# Mutating a nanobody against a Chloroflexota YlxR domain-containing protein

Target sequence: MAATQPARRKHTPQRTCIVCRGQFDKRRLTRIVRTPDAGVLVDPTGKRNGRGAYLCDQPACWAKVIRHAGILNQALNAAVTEAELAAIAADPRRPTGSEVE

Starting nanobody sequence: QVQLVESGGGLVQAGDSLRLACAASGITGKLVAMGWFRQAPGKEREYIARIFMIVDVTYYADSVKGRYTISRDNAKNTAYLQMNSLKPEDTANYYCAAEAIGLDSDSGSLWVYWGQGTQVTVSS

Structure prediction before any mutation:
Amino acid sequence: MAATQPARRKHTPQRTCIVCRGQFDKRRLTRIVRTPDAGVLVDPTGKRNGRGAYLCDQPACWAKVIRHAGILNQALNAAVTEAELAAIAADPRRPTGSEVE
Amino acid sequence: QVQLVESGGGLVQAGDSLRLACAASGITGKLVAMGWFRQAPGKEREYIARIFMIVDVTYYADSVKGRYTISRDNAKNTAYLQMNSLKPEDTANYYCAAEAIGLDSDSGSLWVYWGQGTQVTVSS
Repeated sequence: MAATQPARRKHTPQRTCIVCRGQFDKRRLTRIVRTPDAGVLVDPTGKRNGRGAYLCDQPACWAKVIRHAGILNQALNAAVTEAELAAIAADPRRPTGSEVE
Repeated sequence: QVQLVESGGGLVQAGDSLRLACAASGITGKLVAMGWFRQAPGKEREYIARIFMIVDVTYYADSVKGRYTISRDNAKNTAYLQMNSLKPEDTANYYCAAEAIGLDSDSGSLWVYWGQGTQVTVSS
């Protein structure tokens, strides 16, 4: 029993999806942020200043955010514009699995 | 209200090219993407390509990647599908569709506008 054991896996930080309310590993989530000066946008690094919300990698959750502006408005205390929603919808991190619908 | 009208379908031989067009008219300010689906006889509808209206990002299904190119002309609210090296397996009814934002609806799909389809037939 002299071999070095692998370190126990740390609990990875969990975050809650603003749509489905499920808890996921932070690495599976995309942060959407209300910035002080550039509006509401996707924050790929998680480092932008501002009030943030998290969106999981499920296509249906992205579709609901894009279709229903009230979700982001409530989560970010914001008045998200159609241009901002369009930019979120076009973000390369949006999962592509919804084509079966 | 948005209407989508496809054009450019027809009968061609294997190896030929075709260019499909999809013109959007009406109140198009909420459109974020246009795309193409196809349905062969006896098969489920297949999502094959998408282009976003405001960013230069595209998607292609593996079945058409490398042979098809989607493009757009925003001044005309038109998306194009250039189809090269056509095979008999590409024979299908091709539908244009558009994604829209801000409908405040619980529907599970963003593909809210659909054209009537244009037939592409590829003979041996």

The site is largely helical. The binder's CDR1 and CDR2 face a target helix bearing Glu82, Ala86, Ala89 and Ala90, while CDR3 reaches target Ile66, Arg67, His68, Leu85 and Arg94. Numbering is sequential along each chain, with no antibody scheme.

Each step mutates the current lead, the best binder so far. All structures and binding effects are computed estimates that experiments would have to confirm.

## Step 1: S107I

Were the binder to carry S107I, how would it fare against the starting design?

Result: Likely worse. In CDR3, Ser107 has a backbone-mediated hydrogen bond with target Arg67. The variant cannot be placed reliably, but a branched hydrophobic residue may disturb this stretch of loop.

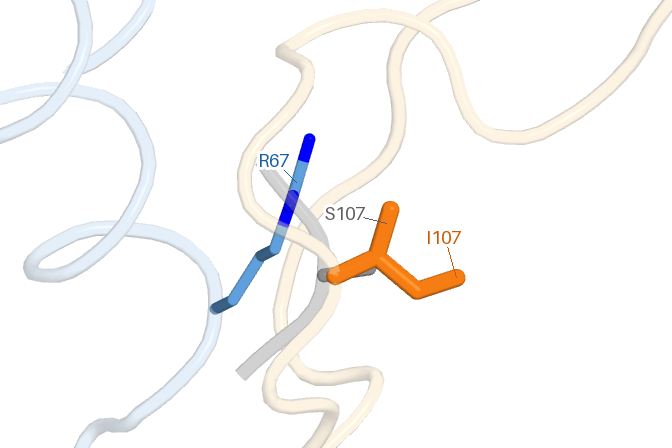
S107I near target Arg67, with the old side chain gray, the new one orange and target residues blue. Only one of the repeated predictions is pictured each time, with dashes for its possible hydrogen bonds; the description keeps to bonds found in a majority of the models.

## Step 2: V32R, G102S, S105R, G108A

Should V32R, G102S, S105R and G108A together be considered a gain of binding?

Result: No, a loss is predicted. Binder Val32 lies against target Ala86, while binder Gly102 and Ser105 meet target Ile66 and Arg67, respectively. No dependable complex emerges; added arginines may suit this arginine-bearing site poorly.

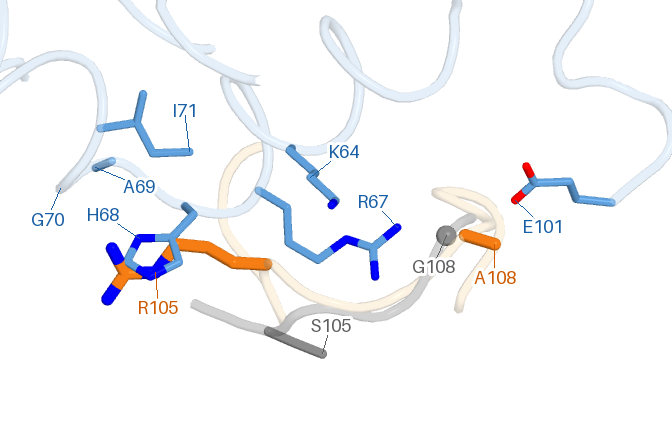
S105R and G108A overlaid on the earlier pose, near target Lys64, Arg67 and His68.

## Step 3: K30Q, V55L, G108H, S109E

Claim: a variant with K30Q, V55L, G108H and S109E binds about as well as the current lead. True or false?

Result: False; it is predicted to bind worse. Glutamine cannot keep the salt bridge from binder Lys30 to target Glu82. With the geometry uncertain, however, any of the mutations could be responsible.

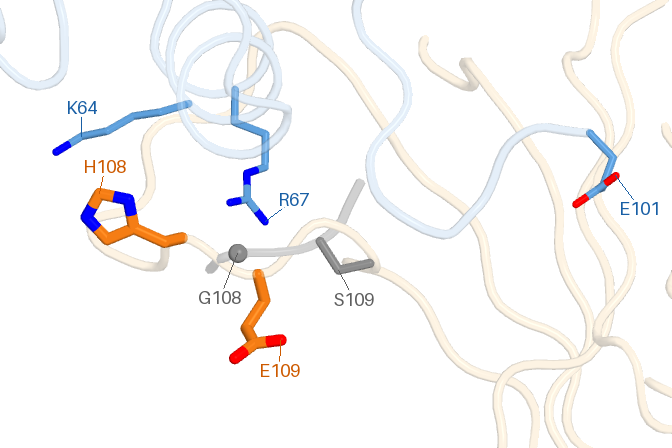
S109E and G108H, with target Lys64, Arg67 and Glu101.

## Step 4: G102R

If G102R were adopted, would it be worth keeping?

Result: No, predicted binding declines. Binder Gly102 hydrogen-bonds to target Ile66, backbone to backbone. The variant's placement is unclear, but that close approach may need glycine's small size or flexibility.

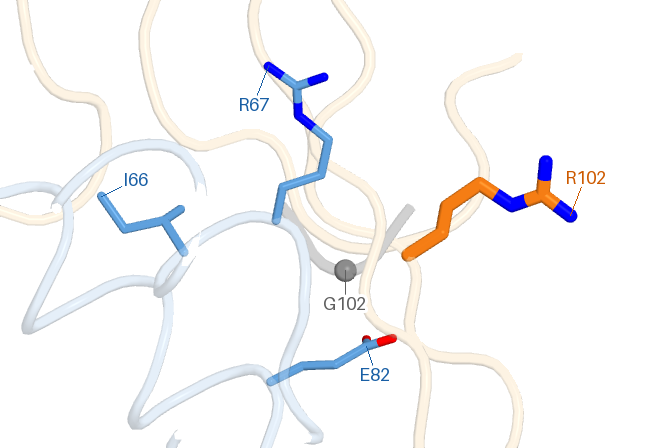
G102R overlaid on the earlier pose, with target Ile66, Arg67 and Glu82.

## Step 5: E99D, I101Y, G108W, S109Y

How would a binder carrying E99D, I101Y, G108W and S109Y fare?

Result: Likely worse than the current lead. Binder Glu99 pairs with target Arg94, and binder Ile101 nestles among target Ile66, Glu82, Leu85 and Ala86. A shorter acid and bulkier CDR3 could upset both, though no trustworthy structure shows how.

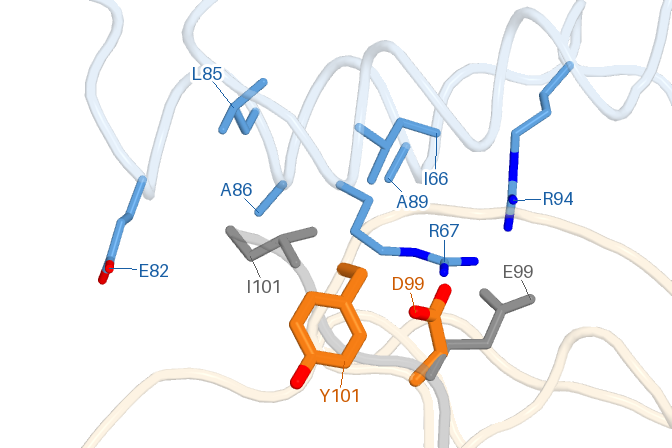
I101Y and E99D overlaid on the earlier pose, with target Ile66, Leu85 and Arg94.

## Step 6: V32I, Y59L, S107V, L110I

Do V32I, Y59L, S107V and L110I make a gain-of-binding variant?

Result: No, the predicted effect is neutral, so the starting design stays. Binder Val107 lacks serine's bond to target Arg67, and binder Ile110 keeps target Ala63 but loses Ile66. Gains may compensate: binder Arg50 pairs with target Glu99, and binder Val57 meets target Ala90.

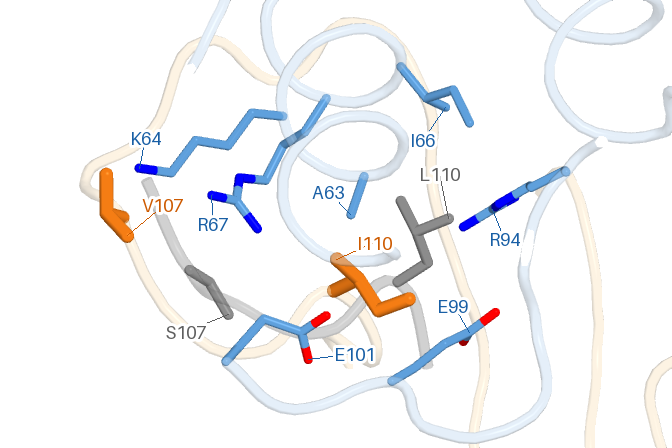
L110I and S107V, with target Ala63, Ile66 and Arg67.

## Step 7: I101F, D104S

Claim: I101F with D104S leaves binding about the same. True or false?

Result: False; predicted binding is far better, and this becomes the current lead. Binder Phe101 rests on target Ile66, Leu85 and Ala86, a hydrophobic patch that its larger ring may fill better. Binder Ser104 gives up aspartate's hydrogen bond to target His68.

The nanobody also shifts. Its Ile54 and Val55 gain contacts along the target's alanine-rich helix, and its Gly102 switches backbone partner from target Ile66 to Arg67. Neither mutation is tested alone, so the credit cannot be divided.

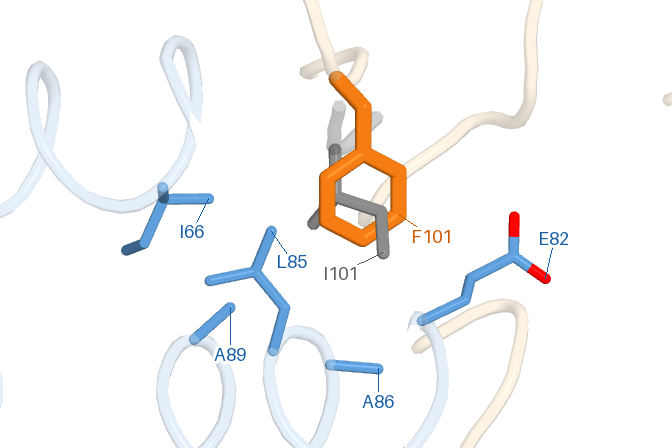
I101F, with target Ile66, Leu85 and Ala86.

## Step 8: K30S, F52Y, F101L, G102R

Would K30S, F52Y, F101L and G102R be worth adopting together?

Result: No, predicted binding falls sharply. The binder gives up the charge facing target Glu82, the ring on the hydrophobic patch and the glycine beside target Arg67. Without a reliable complex, these effects cannot be separated.

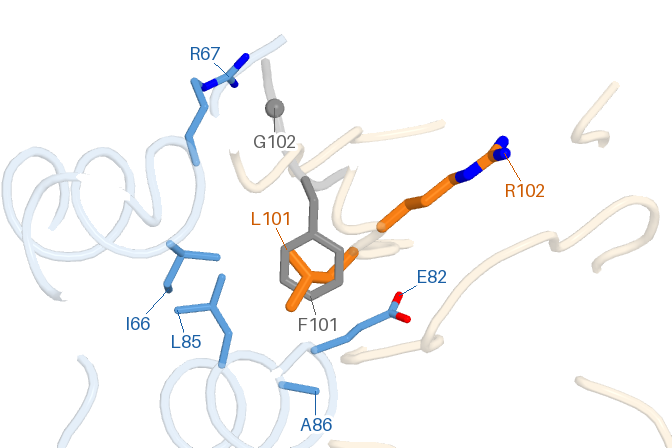
F101L and G102R, with target Ile66, Arg67 and Leu85.

## Step 9: F101Y

Were the binder to carry F101Y, how would it compare with the current lead?

Result: Likely far worse. Binder Tyr101 touches target Ile66 and Glu82 but leaves Leu85 and Ala86, and binder Glu99 loses a salt bridge to target Arg67. The hydrophobic patch probably accommodates the added hydroxyl poorly, displacing the ring.

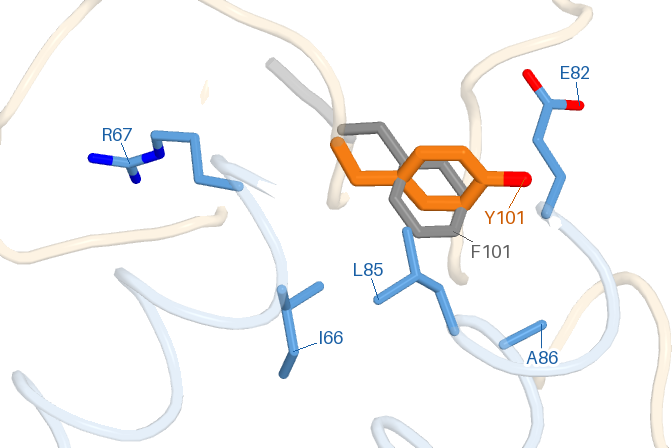
F101Y, with target Ile66, Glu82, Leu85 and Ala86.

## Step 10: R50Y, D106Q

Should R50Y with D106Q count as a gain of binding?

Result: No, a large loss is predicted. Binder Asp106 forms a salt bridge with target Lys64, which glutamine cannot do. Binder Arg50 has no stable target partner, but its replacement could matter too; the variant's arrangement is unresolved.

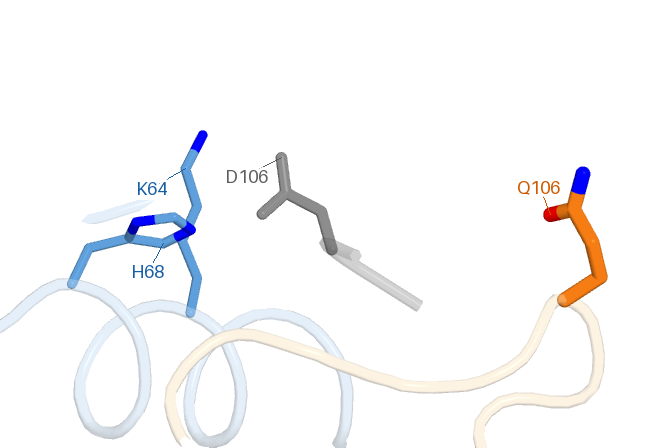
D106Q overlaid on the earlier pose, with target Lys64 and His68.

## Step 11: G102R

Claim: on the Phe101 background, G102R leaves binding about equal. True or false?

Result: False; modelled binding is worse. Binder Arg102 only grazes target Arg67, losing glycine's backbone hydrogen bond. Binder Glu99 and Ser105 also lose bonds to that arginine, suggesting that the disturbance spreads along CDR3.

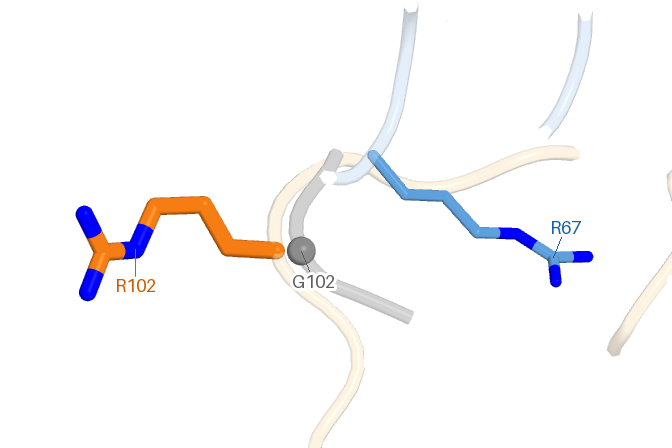
G102R beside target Arg67.

## Step 12: Y59D, E99R

If Y59D and E99R were adopted, would they be worth keeping?

Result: No, expected binding drops steeply. Binder Tyr59 has no lasting contact, but binder Glu99 bridges target Arg67 and Arg94. Reversing its charge plausibly brings repulsion, though the variant cannot be positioned with certainty.

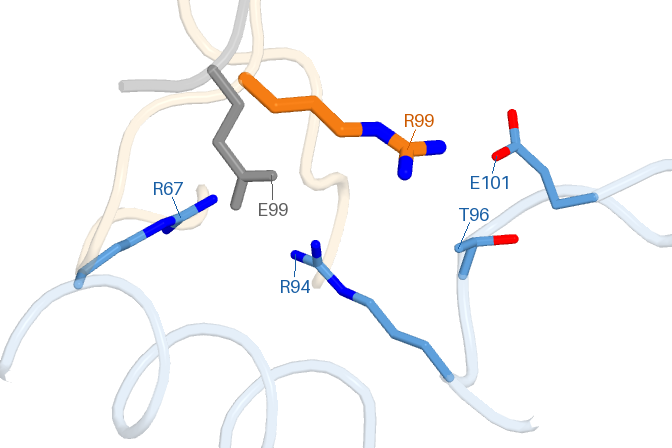
E99R overlaid on the earlier pose, with target Arg67 and Arg94.

## Step 13: F52M, A100D, G102Y, S105D

How would the binder fare with F52M, A100D, G102Y and S105D?

Result: Likely far worse than the current lead. Binder Phe52 covers target Ala89 and Ala90, and the other mutated positions border target Arg67. Losing the ring or crowding CDR3 might be responsible, but no clear binding mode emerges.

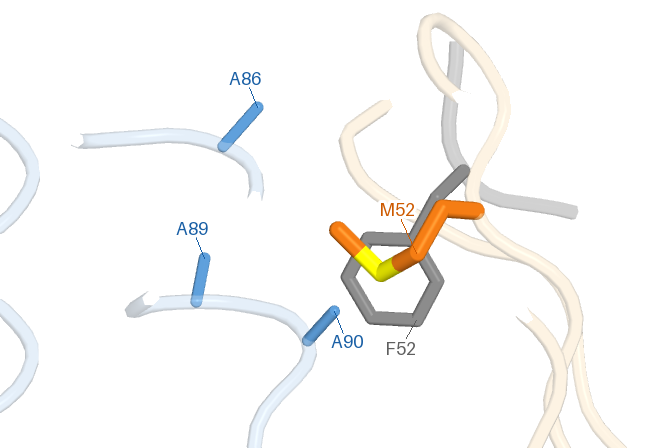
F52M, with target Ala86, Ala89 and Ala90.

## Step 14: G108K

Is G108K a gain-of-binding mutation?

Result: No, it is predicted to lose binding. Like the glycine, binder Lys108 only brushes the target near Ala60, yet contacts elsewhere disappear, including the salt bridge from binder Glu99 to target Arg67. Added bulk or positive charge may shift the loop.

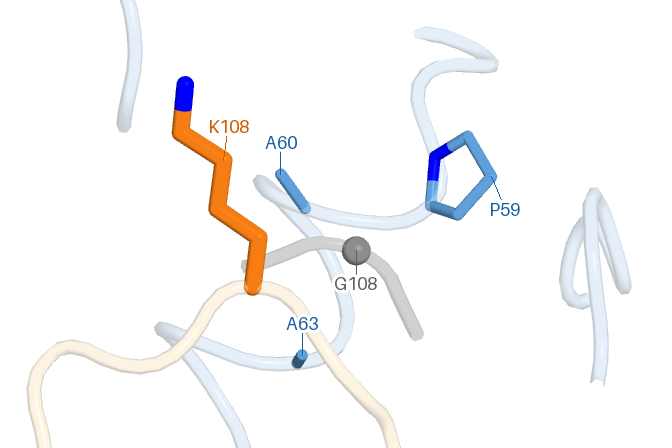
G108K, with target Pro59, Ala60 and Ala63.

## Step 15: R50Y, E99D

Claim: a variant with R50Y and E99D matches the current lead. True or false?

Result: False; computed binding is far worse. Aspartate may be too short to span target Arg67 and Arg94 as binder Glu99 does. However, the structure is uncertain, and R50Y also accompanies the loss in step 10.

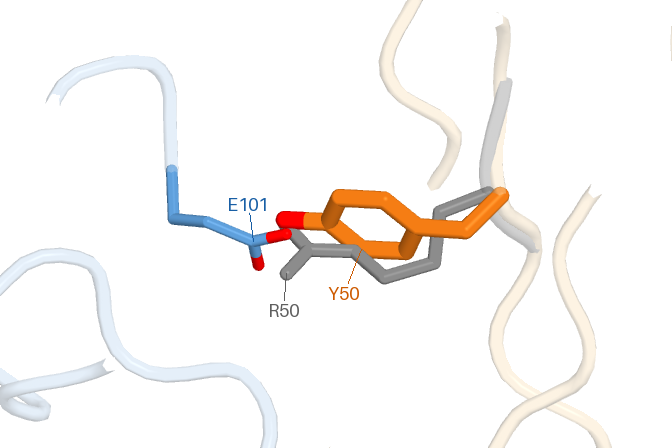
R50Y overlaid on the earlier pose, with target Glu101.

## Step 16: F52Y

Would F52Y alone be worth keeping?

Result: Yes, predicted binding improves, and it joins the current lead. In CDR2, Tyr52 still covers target Ala89 and Ala90 and adds a hydrogen bond to the Ala89 backbone. Binder Tyr59 also gains one to the backbone of target Ala90. This hydroxyl finds a partner without sacrificing packing, which probably explains the contrast with step 9.

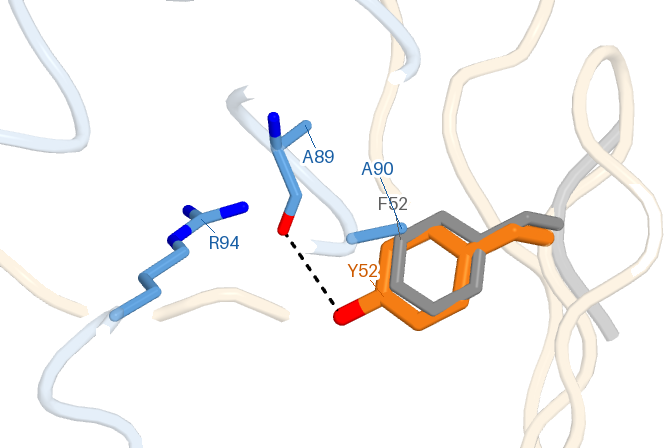
F52Y, with target Ala89, Ala90 and Arg94.

## Step 17: E99Q, L103E

Were the binder to carry E99Q and L103E, how would it fare?

Result: Likely far worse. E99Q removes the charge that pairs with target Arg67 and Arg94, while L103E replaces a leucine lying against Arg67. The new acid apparently cannot compensate, though no firm structure is available.

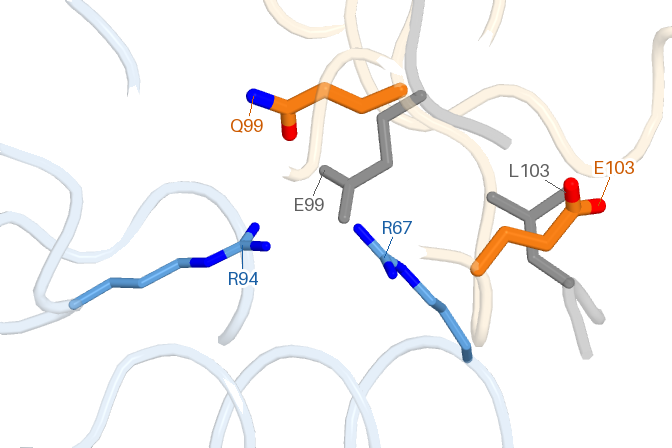
E99Q and L103E overlaid on the earlier pose, with target Arg67 and Arg94.

## Step 18: K30N, V32I, A33K, D106G

Should K30N, V32I, A33K and D106G together be considered a gain of binding?

Result: Yes, a gain is predicted, and all are carried forward. In CDR1, Asn30 replaces the salt bridge to target Glu82 with a hydrogen bond, and Ile32 remains peripheral. Binder Ile54 gains packing on target Ala83, and binder Phe101 on target Arg67.

Yet binder Lys33 sits near the like-charged target Arg94, and binder Gly106 loses touch with target Lys64. The contacts only partly explain the gain.

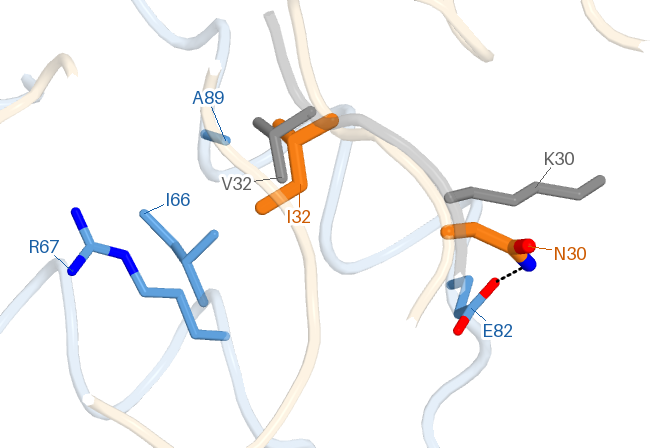
K30N and V32I, with target Ile66, Arg67, Glu82 and Ala89.

## Step 19: G102R, V112N

Claim: G102R with V112N binds about as well as the current lead. True or false?

Result: False; predicted binding is far worse. Binder Gly102 bonds to the backbone of target Arg67, a residue that binder Val112 merely skims. No convincing complex forms. Steps 4 and 11 implicate G102R, though V112N may contribute.

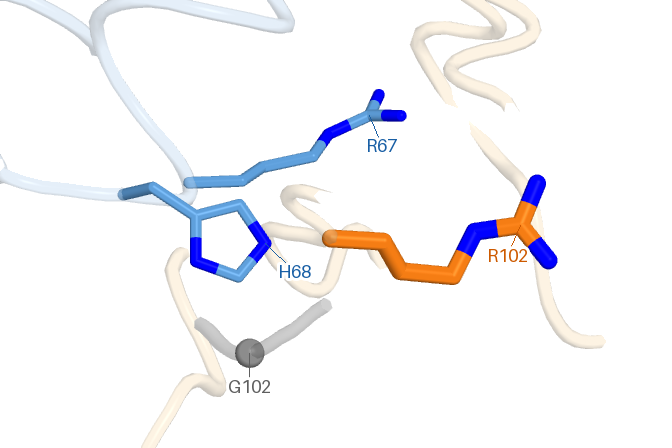
G102R overlaid on the earlier pose, with target Arg67 and His68.

## The best design and what the target favors

The step 18 design is the best overall, predicted to bind far better than the start. It carries K30N, V32I, A33K, F52Y, I101F, D104S and D106G.

Final sequence: QVQLVESGGGLVQAGDSLRLACAASGITGNLIKMGWFRQAPGKEREYIARIYMIVDVTYYADSVKGRYTISRDNAKNTAYLQMNSLKPEDTANYYCAAEAFGLSSGSGSLWVYWGQGTQVTVSS

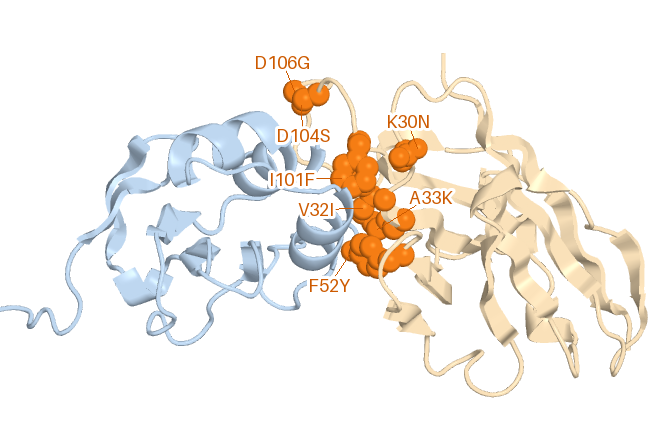
The final complex, with the target pale blue, the binder pale orange and side chains that differ from the start as orange spheres.

The predictions favor a binder that covers the target's helices with nonpolar side chains. Binder Phe101 sits on target Ile66, Leu85 and Ala86, while binder Ile54, Val55 and Val57 line the exposed alanines. Tyrosine suits binder position 52, where it can both pack and bond to the target backbone, and a hydrogen-bond donor at binder position 30 serves target Glu82.

Around target Arg67, they favor a long acidic side chain at binder position 99, which also reaches target Arg94, and glycine at binder position 102 for close backbone pairing. The clearest things to avoid in the binder are tyrosine at 101, arginine at 102, isoleucine at 107 and lysine at 108. Replacing binder Glu99 or Arg50 also looks unfavorable, though that evidence comes only from combined mutations.